# Fitting a nanobody to mitochondrial aspartate aminotransferase

How can a binder grip a surface that mixes charges, hydrogen-bonding groups and small hydrophobic patches? Burying a polar group is costly unless it finds a partner, and the helices and loops of this site on mitochondrial aspartate aminotransferase display many such groups.

Target sequence: MADRIISMRQSLVQLLAKEGSQRDWSHIVNQIGMFCFSGLTPEQVDRLTQDYSIYLTRDGRISIAGLSSSNVHHLAHAMHQVTK

Starting nanobody: QVQLVESGGGLVQPGGSLRLSCAASGSISKFRSNGWYRQAPGKQRELVAHIINPYLIEYADSVKGRFTISRDNAKNTVYLQMNSLKPEDTAVYYCNEESYRLRRNGRTGYEIYDSWGQGTQVTVSS

Folding the sequences together gives this model.
Amino acid sequence: MADRIISMRQSLVQLLAKEGSQRDWSHIVNQIGMFCFSGLTPEQVDRLTQDYSIYLTRDGRISIAGLSSSNVHHLAHAMHQVTK
Amino acid sequence: QVQLVESGGGLVQPGGSLRLSCAASGSISKFRSNGWYRQAPGKQRELVAHIINPYLIEYADSVKGRFTISRDNAKNTVYLQMNSLKPEDTAVYYCNEESYRLRRNGRTGYEIYDSWGQGTQVTVSS
Repeated sequence: MADRIISMRQSLVQLLAKEGSQRDWSHIVNQIGMFCFSGLTPEQVDRLTQDYSIYLTRDGRISIAGLSSSNVHHLAHAMHQVTK
Repeated sequence: QVQLVESGGGLVQPGGSLRLSCAASGSISKFRSNGWYRQAPGKQRELVAHIINPYLIEYADSVKGRFTISRDNAKNTVYLQMNSLKPEDTAVYYCNEESYRLRRNGRTGYEIYDSWGQGTQVTVSS
């Protein structure tokens, strides 16, 4: 489980880079635990919900434990779209 | 710069197996993904398998269940195990690495590096 969590954090940052993100997402890798504080504003979280059907609390926490091959690419795309 | 060298190609009968290796050297990044692509004569290069990490692996539909991609980070080597080979698998197989680094010079965004091997021929023929 710990190895999977670390791998998913790293992969989320790689996918954000592949999307063309201009932001520093290193905090995603440097945090520990099952959740990540994404740095998204409440307004950006609202856009994730409205435009991409991604449901975070408005403080922008992401459940790293909930990431998988079925959702991580969609998440990275949406995060880039609301922060570009 | 990352240099990639493929090996393990050759001639094999239908139903046989081969294991391709892709050894990486040079400036290897922790933030990387790896892939195998193939190109048959007269066709476009196509993705065969892609690995971001052991939990995020993709395969082309035509090779699912027959091919397995893996990566040994200690050896900086990516493998493609090819089982139940068919004549339509005949192609030049190329390995690829995409790596990412955050820019640090007051500019935002990522430097993206895309490296390719020179290819190894796989021929499946009776």

All structures and binding outcomes here are computed, not measured. Numbering runs sequentially along each chain, without an antibody scheme. Substitutions are always in the binder, and each candidate is built on, and compared with, the best design so far.

## 1. R32L and Y55P

Problem: In CDR1, the R32 backbone hydrogen-bonds to target Q14; in CDR2, Y55 rests against target R4 and S7. Where does the R32L, Y55P candidate stand?

Solution: Behind the starting design in predicted binding, with no reliable pose. Proline removes the aromatic ring and may distort CDR2.

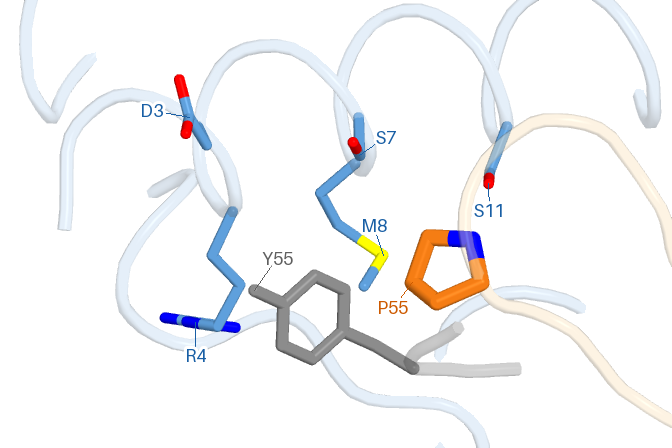
Y55P near target R4, S7 and M8, with the old side chain gray, the new one orange and target residues blue. These views use one predicted model apiece and draw its polar contacts as dashes; the description keeps to bonds found in a majority of the models.

## 2. Y100W and G109Q

Problem: In CDR3, Y100 touches target Q14, A17 and K18, while G109 pairs backbones with target Q22. What happens with Y100W and G109Q?

Solution: Predicted binding weakens, and the pose is uncertain. Tryptophan may crowd the helix, or the loop may need glycine's flexibility.

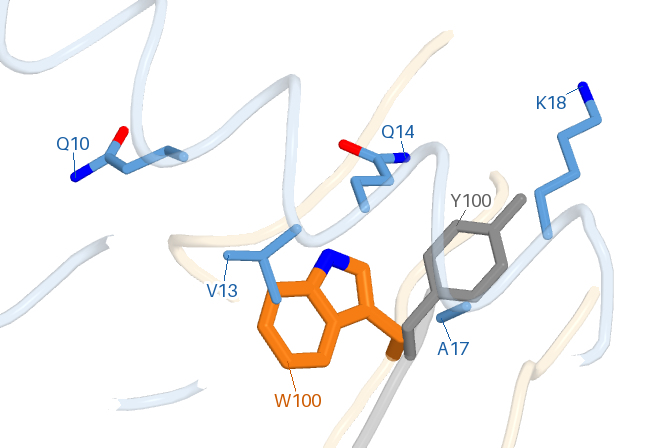
Y100W beside target Q14, A17 and K18.

## 3. Y55V and E98F

Problem: Y55 contacts target R4 and S7, and E98 in CDR3 forms a salt bridge with target K18. Would you expect Y55V and E98F to help?

Solution: No, they are predicted to hinder engagement severely. No dependable pose emerges, and losing the ring cannot be separated from replacing the charge with bulk.

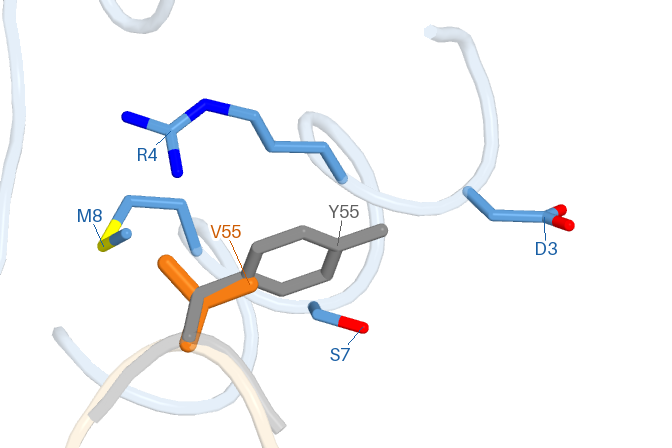
Y55V near target R4, S7 and M8.

## 4. Y55Q and T108H

Problem: Y55 lies against target R4 and S7, while T108 in CDR3 hydrogen-bonds to target Q22's backbone and side chain. Y55Q with T108H: keep, cut or indifferent?

Solution: Cut; predicted binding worsens. The pose is unresolved, but glutamine lacks tyrosine's flat face, and histidine may miss threonine's hydrogen bonds.

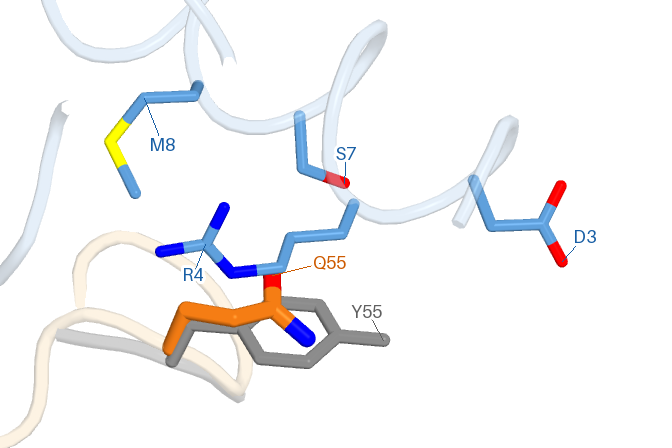
Y55Q near target R4, S7 and M8.

## 5. L56T and L102Y

Problem: L56 in CDR2 touches target M8, S69 and V72; L102 in CDR3 touches target D24. Do L56T and L102Y leave binding better or worse?

Solution: Far better in the prediction, so both carry forward. T56 hydrogen-bonds to target S11, while Y102 hydrogen-bonds to the target's Q22 backbone and lies against R23 and D24. Binder E58 gains a hydrogen bond to target H73, as does the binder's I57 backbone to target S69. The new hydroxyls plausibly suit these polar surroundings, though neither substitution is isolated.

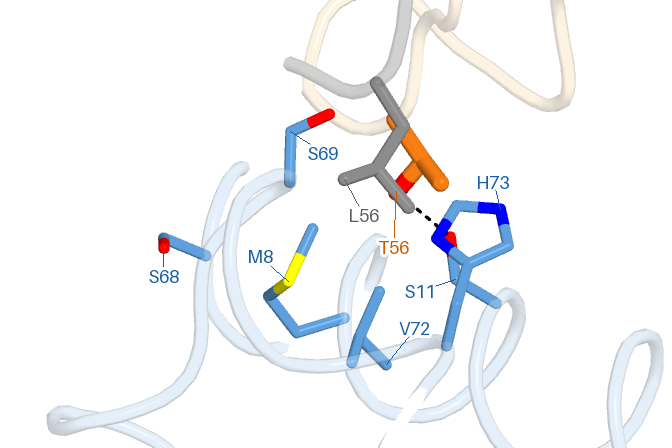
L56T among target M8, S11, S69 and V72.

## 6. E98L and Y100I

Problem: E98 pairs with the charge of target K18, and Y100 covers target Q14, A17 and K18. Do E98L and Y100I affect binding?

Solution: They seem to: predicted binding improves, and both carry forward. The pose shifts, placing L98 against target A17 and K18, and I100 against target V13, Q14 and A17. The backbones of binder F31 and S33 replace that of R32 in bonding to target Q14, while binder I57 loses its bond. Aliphatic side chains may fit this helix face, including lysine's hydrocarbon stem, well enough to outweigh the salt bridge.

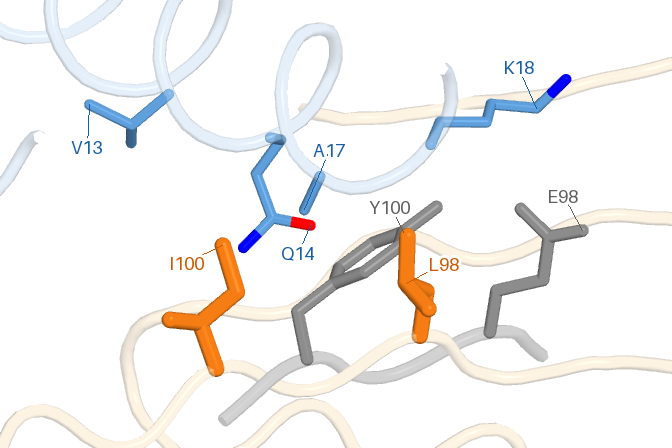
Y100I and E98L beside target V13, Q14, A17 and K18.

## 7. I52K and N53G

Problem: In CDR2, I52 touches target S11, Q14 and L15, and N53 hydrogen-bonds to target S11 and the S7 backbone. Where does the I52K, N53G candidate stand?

Solution: Far behind the best design so far in predicted binding, without a trustworthy pose. Glycine cannot supply asparagine's side-chain bonds, and lysine may bury a charge beside target L15.

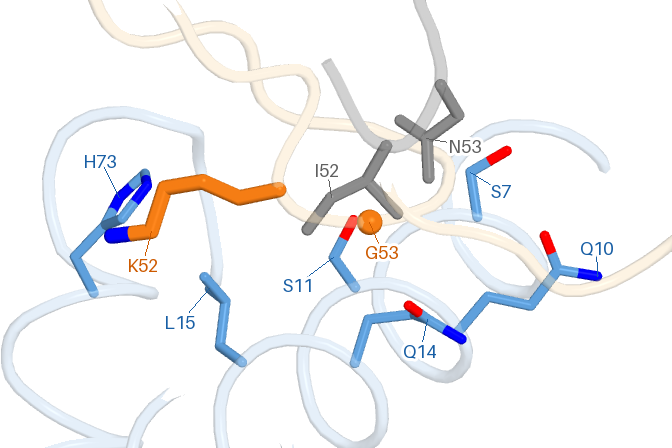
I52K and N53G, overlaid on the earlier pose, near target S7, S11, Q14 and L15.

## 8. I52L and Y102R

Problem: I52 meets target S11, Q14 and L15, while Y102 now rests on target S26. What happens with I52L and Y102R?

Solution: Predicted binding weakens sharply, and no convincing pose appears. Isoleucine's branching may matter, or flexible, charged arginine may be a poor replacement for the ring.

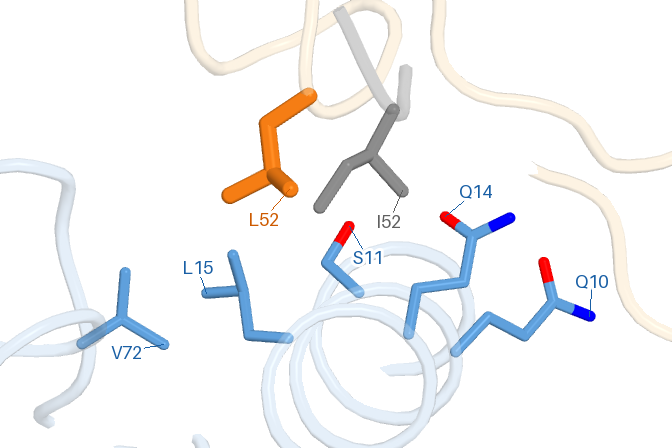
I52L beside target S11, Q14 and L15.

## 9. T56L and I100Y

Problem: T56 hydrogen-bonds to target S11, and I100 contacts target V13, Q14 and A17. Would you expect the reversions T56L and I100Y to help?

Solution: No, modelled engagement suffers greatly, and the pose is uncertain. Since binder L98 and Y102 remain, this suggests that T56, I100 or both make a contribution of their own.

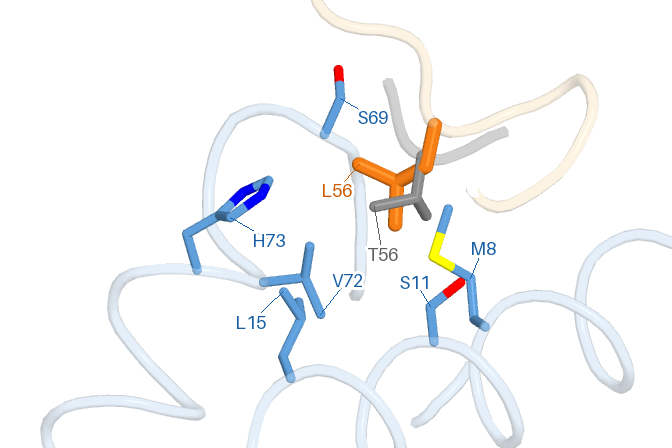
T56L among target M8, S11, S69 and V72.

## 10. Y55D and Y110D

Problem: Y55 spans target D3, R4, S7 and M8; Y110 in CDR3 touches target R23 and D24. Y55D with Y110D: keep, cut or indifferent?

Solution: Cut; predicted binding is much worse. D55 hydrogen-bonds to target S7 but loses the other contacts, and D110 sits close to target D24. Reduced packing and repulsion between like charges are plausible causes.

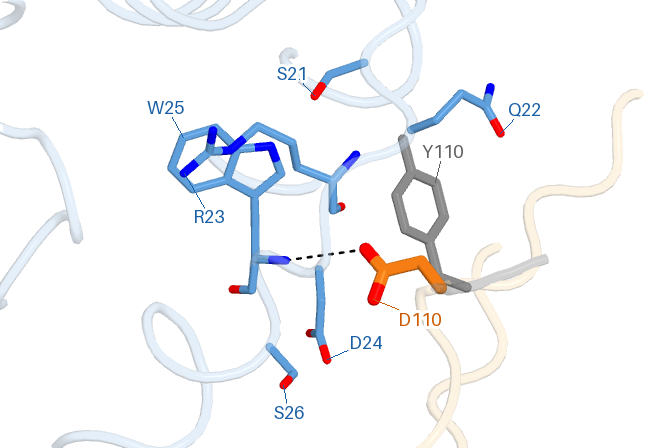
Y110D near target R23, D24 and W25.

## 11. N53Q and Y55F

Problem: N53 hydrogen-bonds to target S7 and S11, and Y55 covers target D3, R4, S7 and M8. Do N53Q and Y55F leave binding better or worse?

Solution: Far worse in the prediction, with no settled pose. Both changes are conservative, yet glutamine's extra length could misalign the bonds, and tyrosine's hydroxyl may matter too.

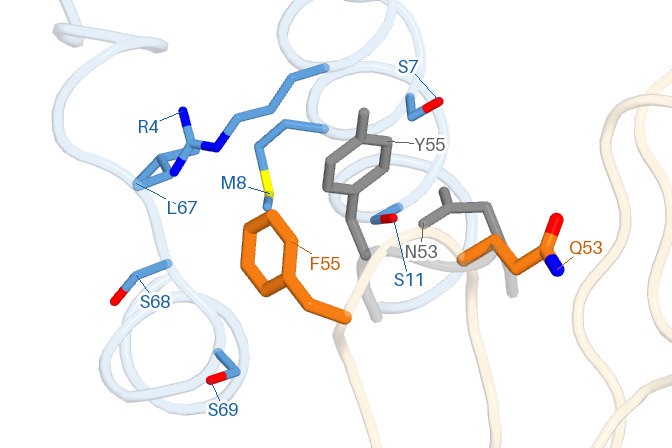
Y55F and N53Q near target R4, S7, M8 and S11.

## 12. L98F and Y102F

Problem: L98 contacts target A17 and K18, and Y102 contacts target S26. Do L98F and Y102F affect binding?

Solution: They seem to: predicted binding drops steeply. F98 keeps the same partners and F102 touches target S26 and V29, but binder S33 loses packing and a hydrogen bond with target Q14, and binder F31 leaves target V29. The bulkier F98 might displace CDR1, although the missing hydroxyl could also contribute.

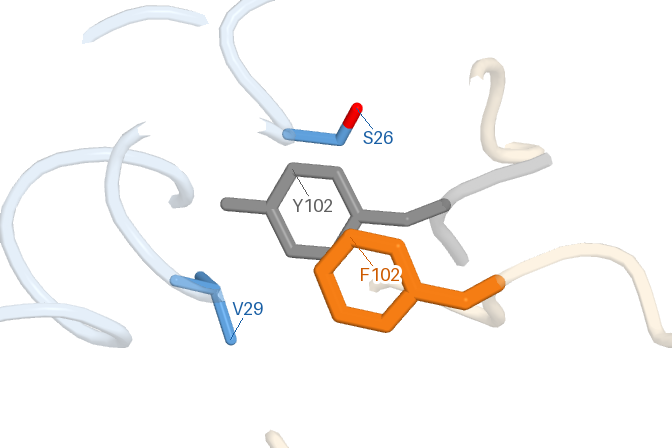
Y102F near target S26 and V29, with the old binder overlaid on the new pose.

## 13. Y55F and L98H

Problem: Y55 touches target D3, R4, S7 and M8; L98 touches target A17 and K18. Where does the Y55F, L98H candidate stand?

Solution: Far behind in predicted binding. F55 retains only target R4 and S7. H98 keeps leucine's partners, but binder S33 loses its hold on target Q14. This echoes F98, hinting that rings at position 98 disturb CDR1.

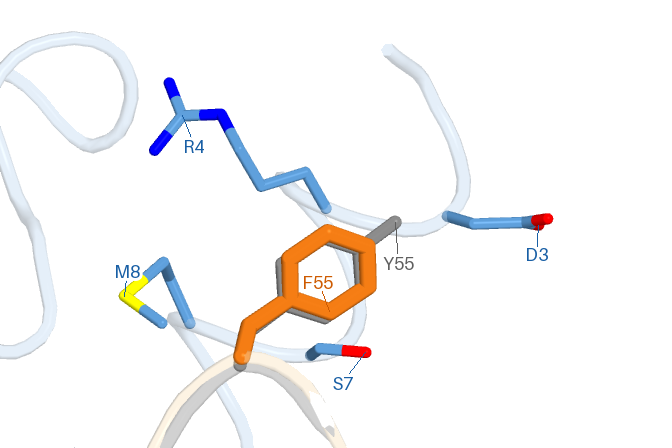
Y55F beside target D3, R4, S7 and M8.

## 14. E58P and I112A

Problem: E58 in CDR2 hydrogen-bonds to target H73, and I112 in CDR3 leans on target A17. What happens with E58P and I112A?

Solution: Predicted binding becomes much weaker, leaving no reliable pose. Proline cannot reproduce glutamate's bond and may strain the backbone, while alanine may be too short to reach the helix.

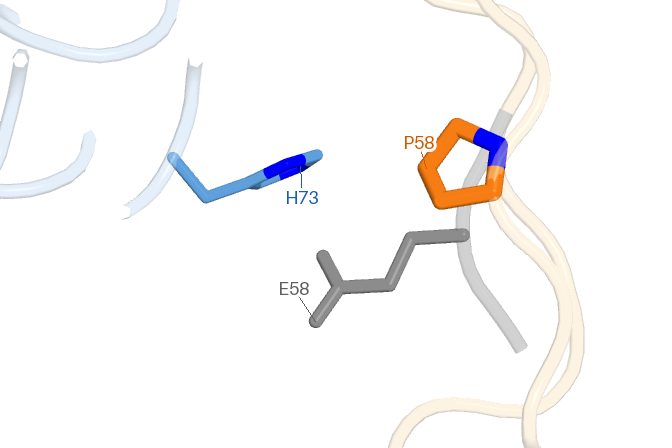
E58P near target H73.

## 15. Y110F and I112L

Problem: Y110 contacts target R23 and D24, and I112 contacts target A17. Would you expect Y110F and I112L to help?

Solution: No, predicted engagement seems about unchanged, and neither is adopted. F110 lies along target Q22, R23 and D24, and L112 still reaches target A17. Preserving the ring and the aliphatic bulk appears sufficient here.

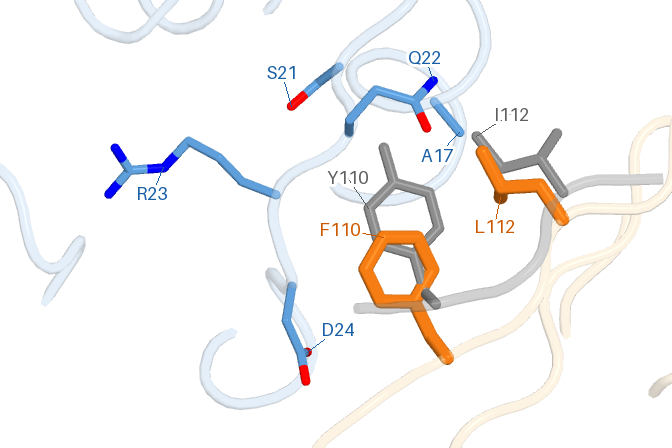
Y110F and I112L near target A17, Q22, R23 and D24.

## 16. S99R and R103T

Problem: Neither S99 nor R103, both in CDR3, touches the target consistently. S99R with R103T: keep, cut or indifferent?

Solution: Keep; predicted binding improves, and both carry forward. Neither new residue makes a lasting target contact, though binder F31 trades packing on target V29 for Q14. The contacts do not explain the gain; altered loop shape is one possibility.

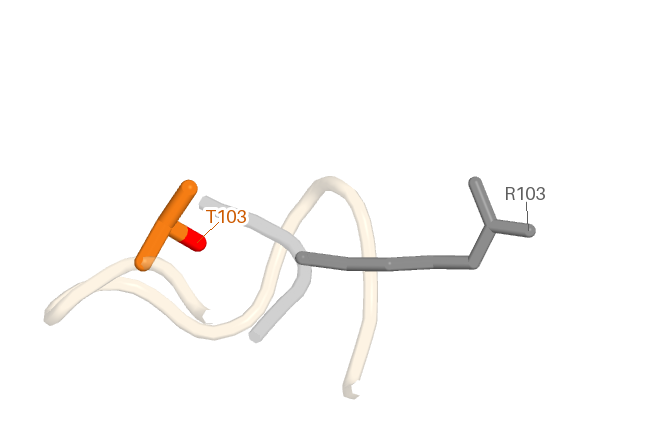
R103T, with the old binder overlaid on the new pose and no target residue close enough to draw.

## 17. Y110M and I112Y

Problem: Y110 now lies along target R23 through S26, and I112 touches target A17. Do Y110M and I112Y leave binding better or worse?

Solution: Much worse, by prediction. M110 touches target V13, W25 and S26, while Y112 keeps target A17 and hydrogen-bonds to the R23 backbone. Binder F31 and Y55 lose packing on target Q14 and D3, respectively. The new bond apparently cannot offset the rearranged packing.

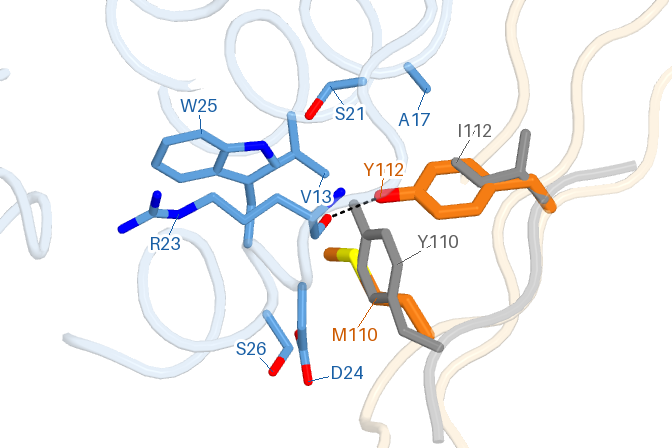
Y110M and I112Y among target V13, A17, R23, W25 and S26.

## What the predictions favor

The best design overall carries L56T, E98L, S99R, Y100I, L102Y and R103T. Its interface is confidently modelled, and its predicted binding is far better than the starting nanobody's.

Final sequence: QVQLVESGGGLVQPGGSLRLSCAASGSISKFRSNGWYRQAPGKQRELVAHIINPYTIEYADSVKGRFTISRDNAKNTVYLQMNSLKPEDTAVYYCNELRIRYTRNGRTGYEIYDSWGQGTQVTVSS

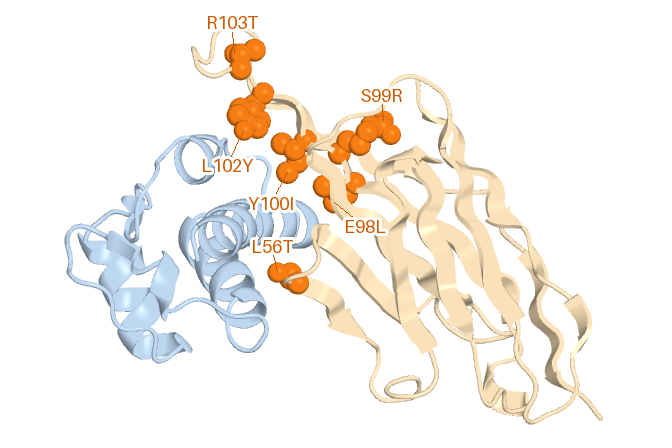
The final complex, with the target pale blue, the binder pale orange and side chains that differ from the start as orange spheres.

Because substitutions come in pairs, individual preferences remain inferences. The predictions favor aliphatic binder residues I52, L98, I100 and I112 along the target helix from S11 to K18. Around them, binder N53 and T56 hydrogen-bond to target S11, the F31 backbone and S33 to target Q14, and E58 to target H73. Aromatic rings suit the edges: binder Y55 against target D3, R4 and S7, Y102 against target S26, V29 and N30, and tyrosine or phenylalanine at 110 along the target loop.

The predictions argue against rings at binder positions 98 and 100, a negative charge beside target D24, proline at 55 or 58, and removing the ring at 110. They also favor leaving binder I52, N53 and Y55 alone, since every candidate that alters them, even conservatively, is predicted to bind less well.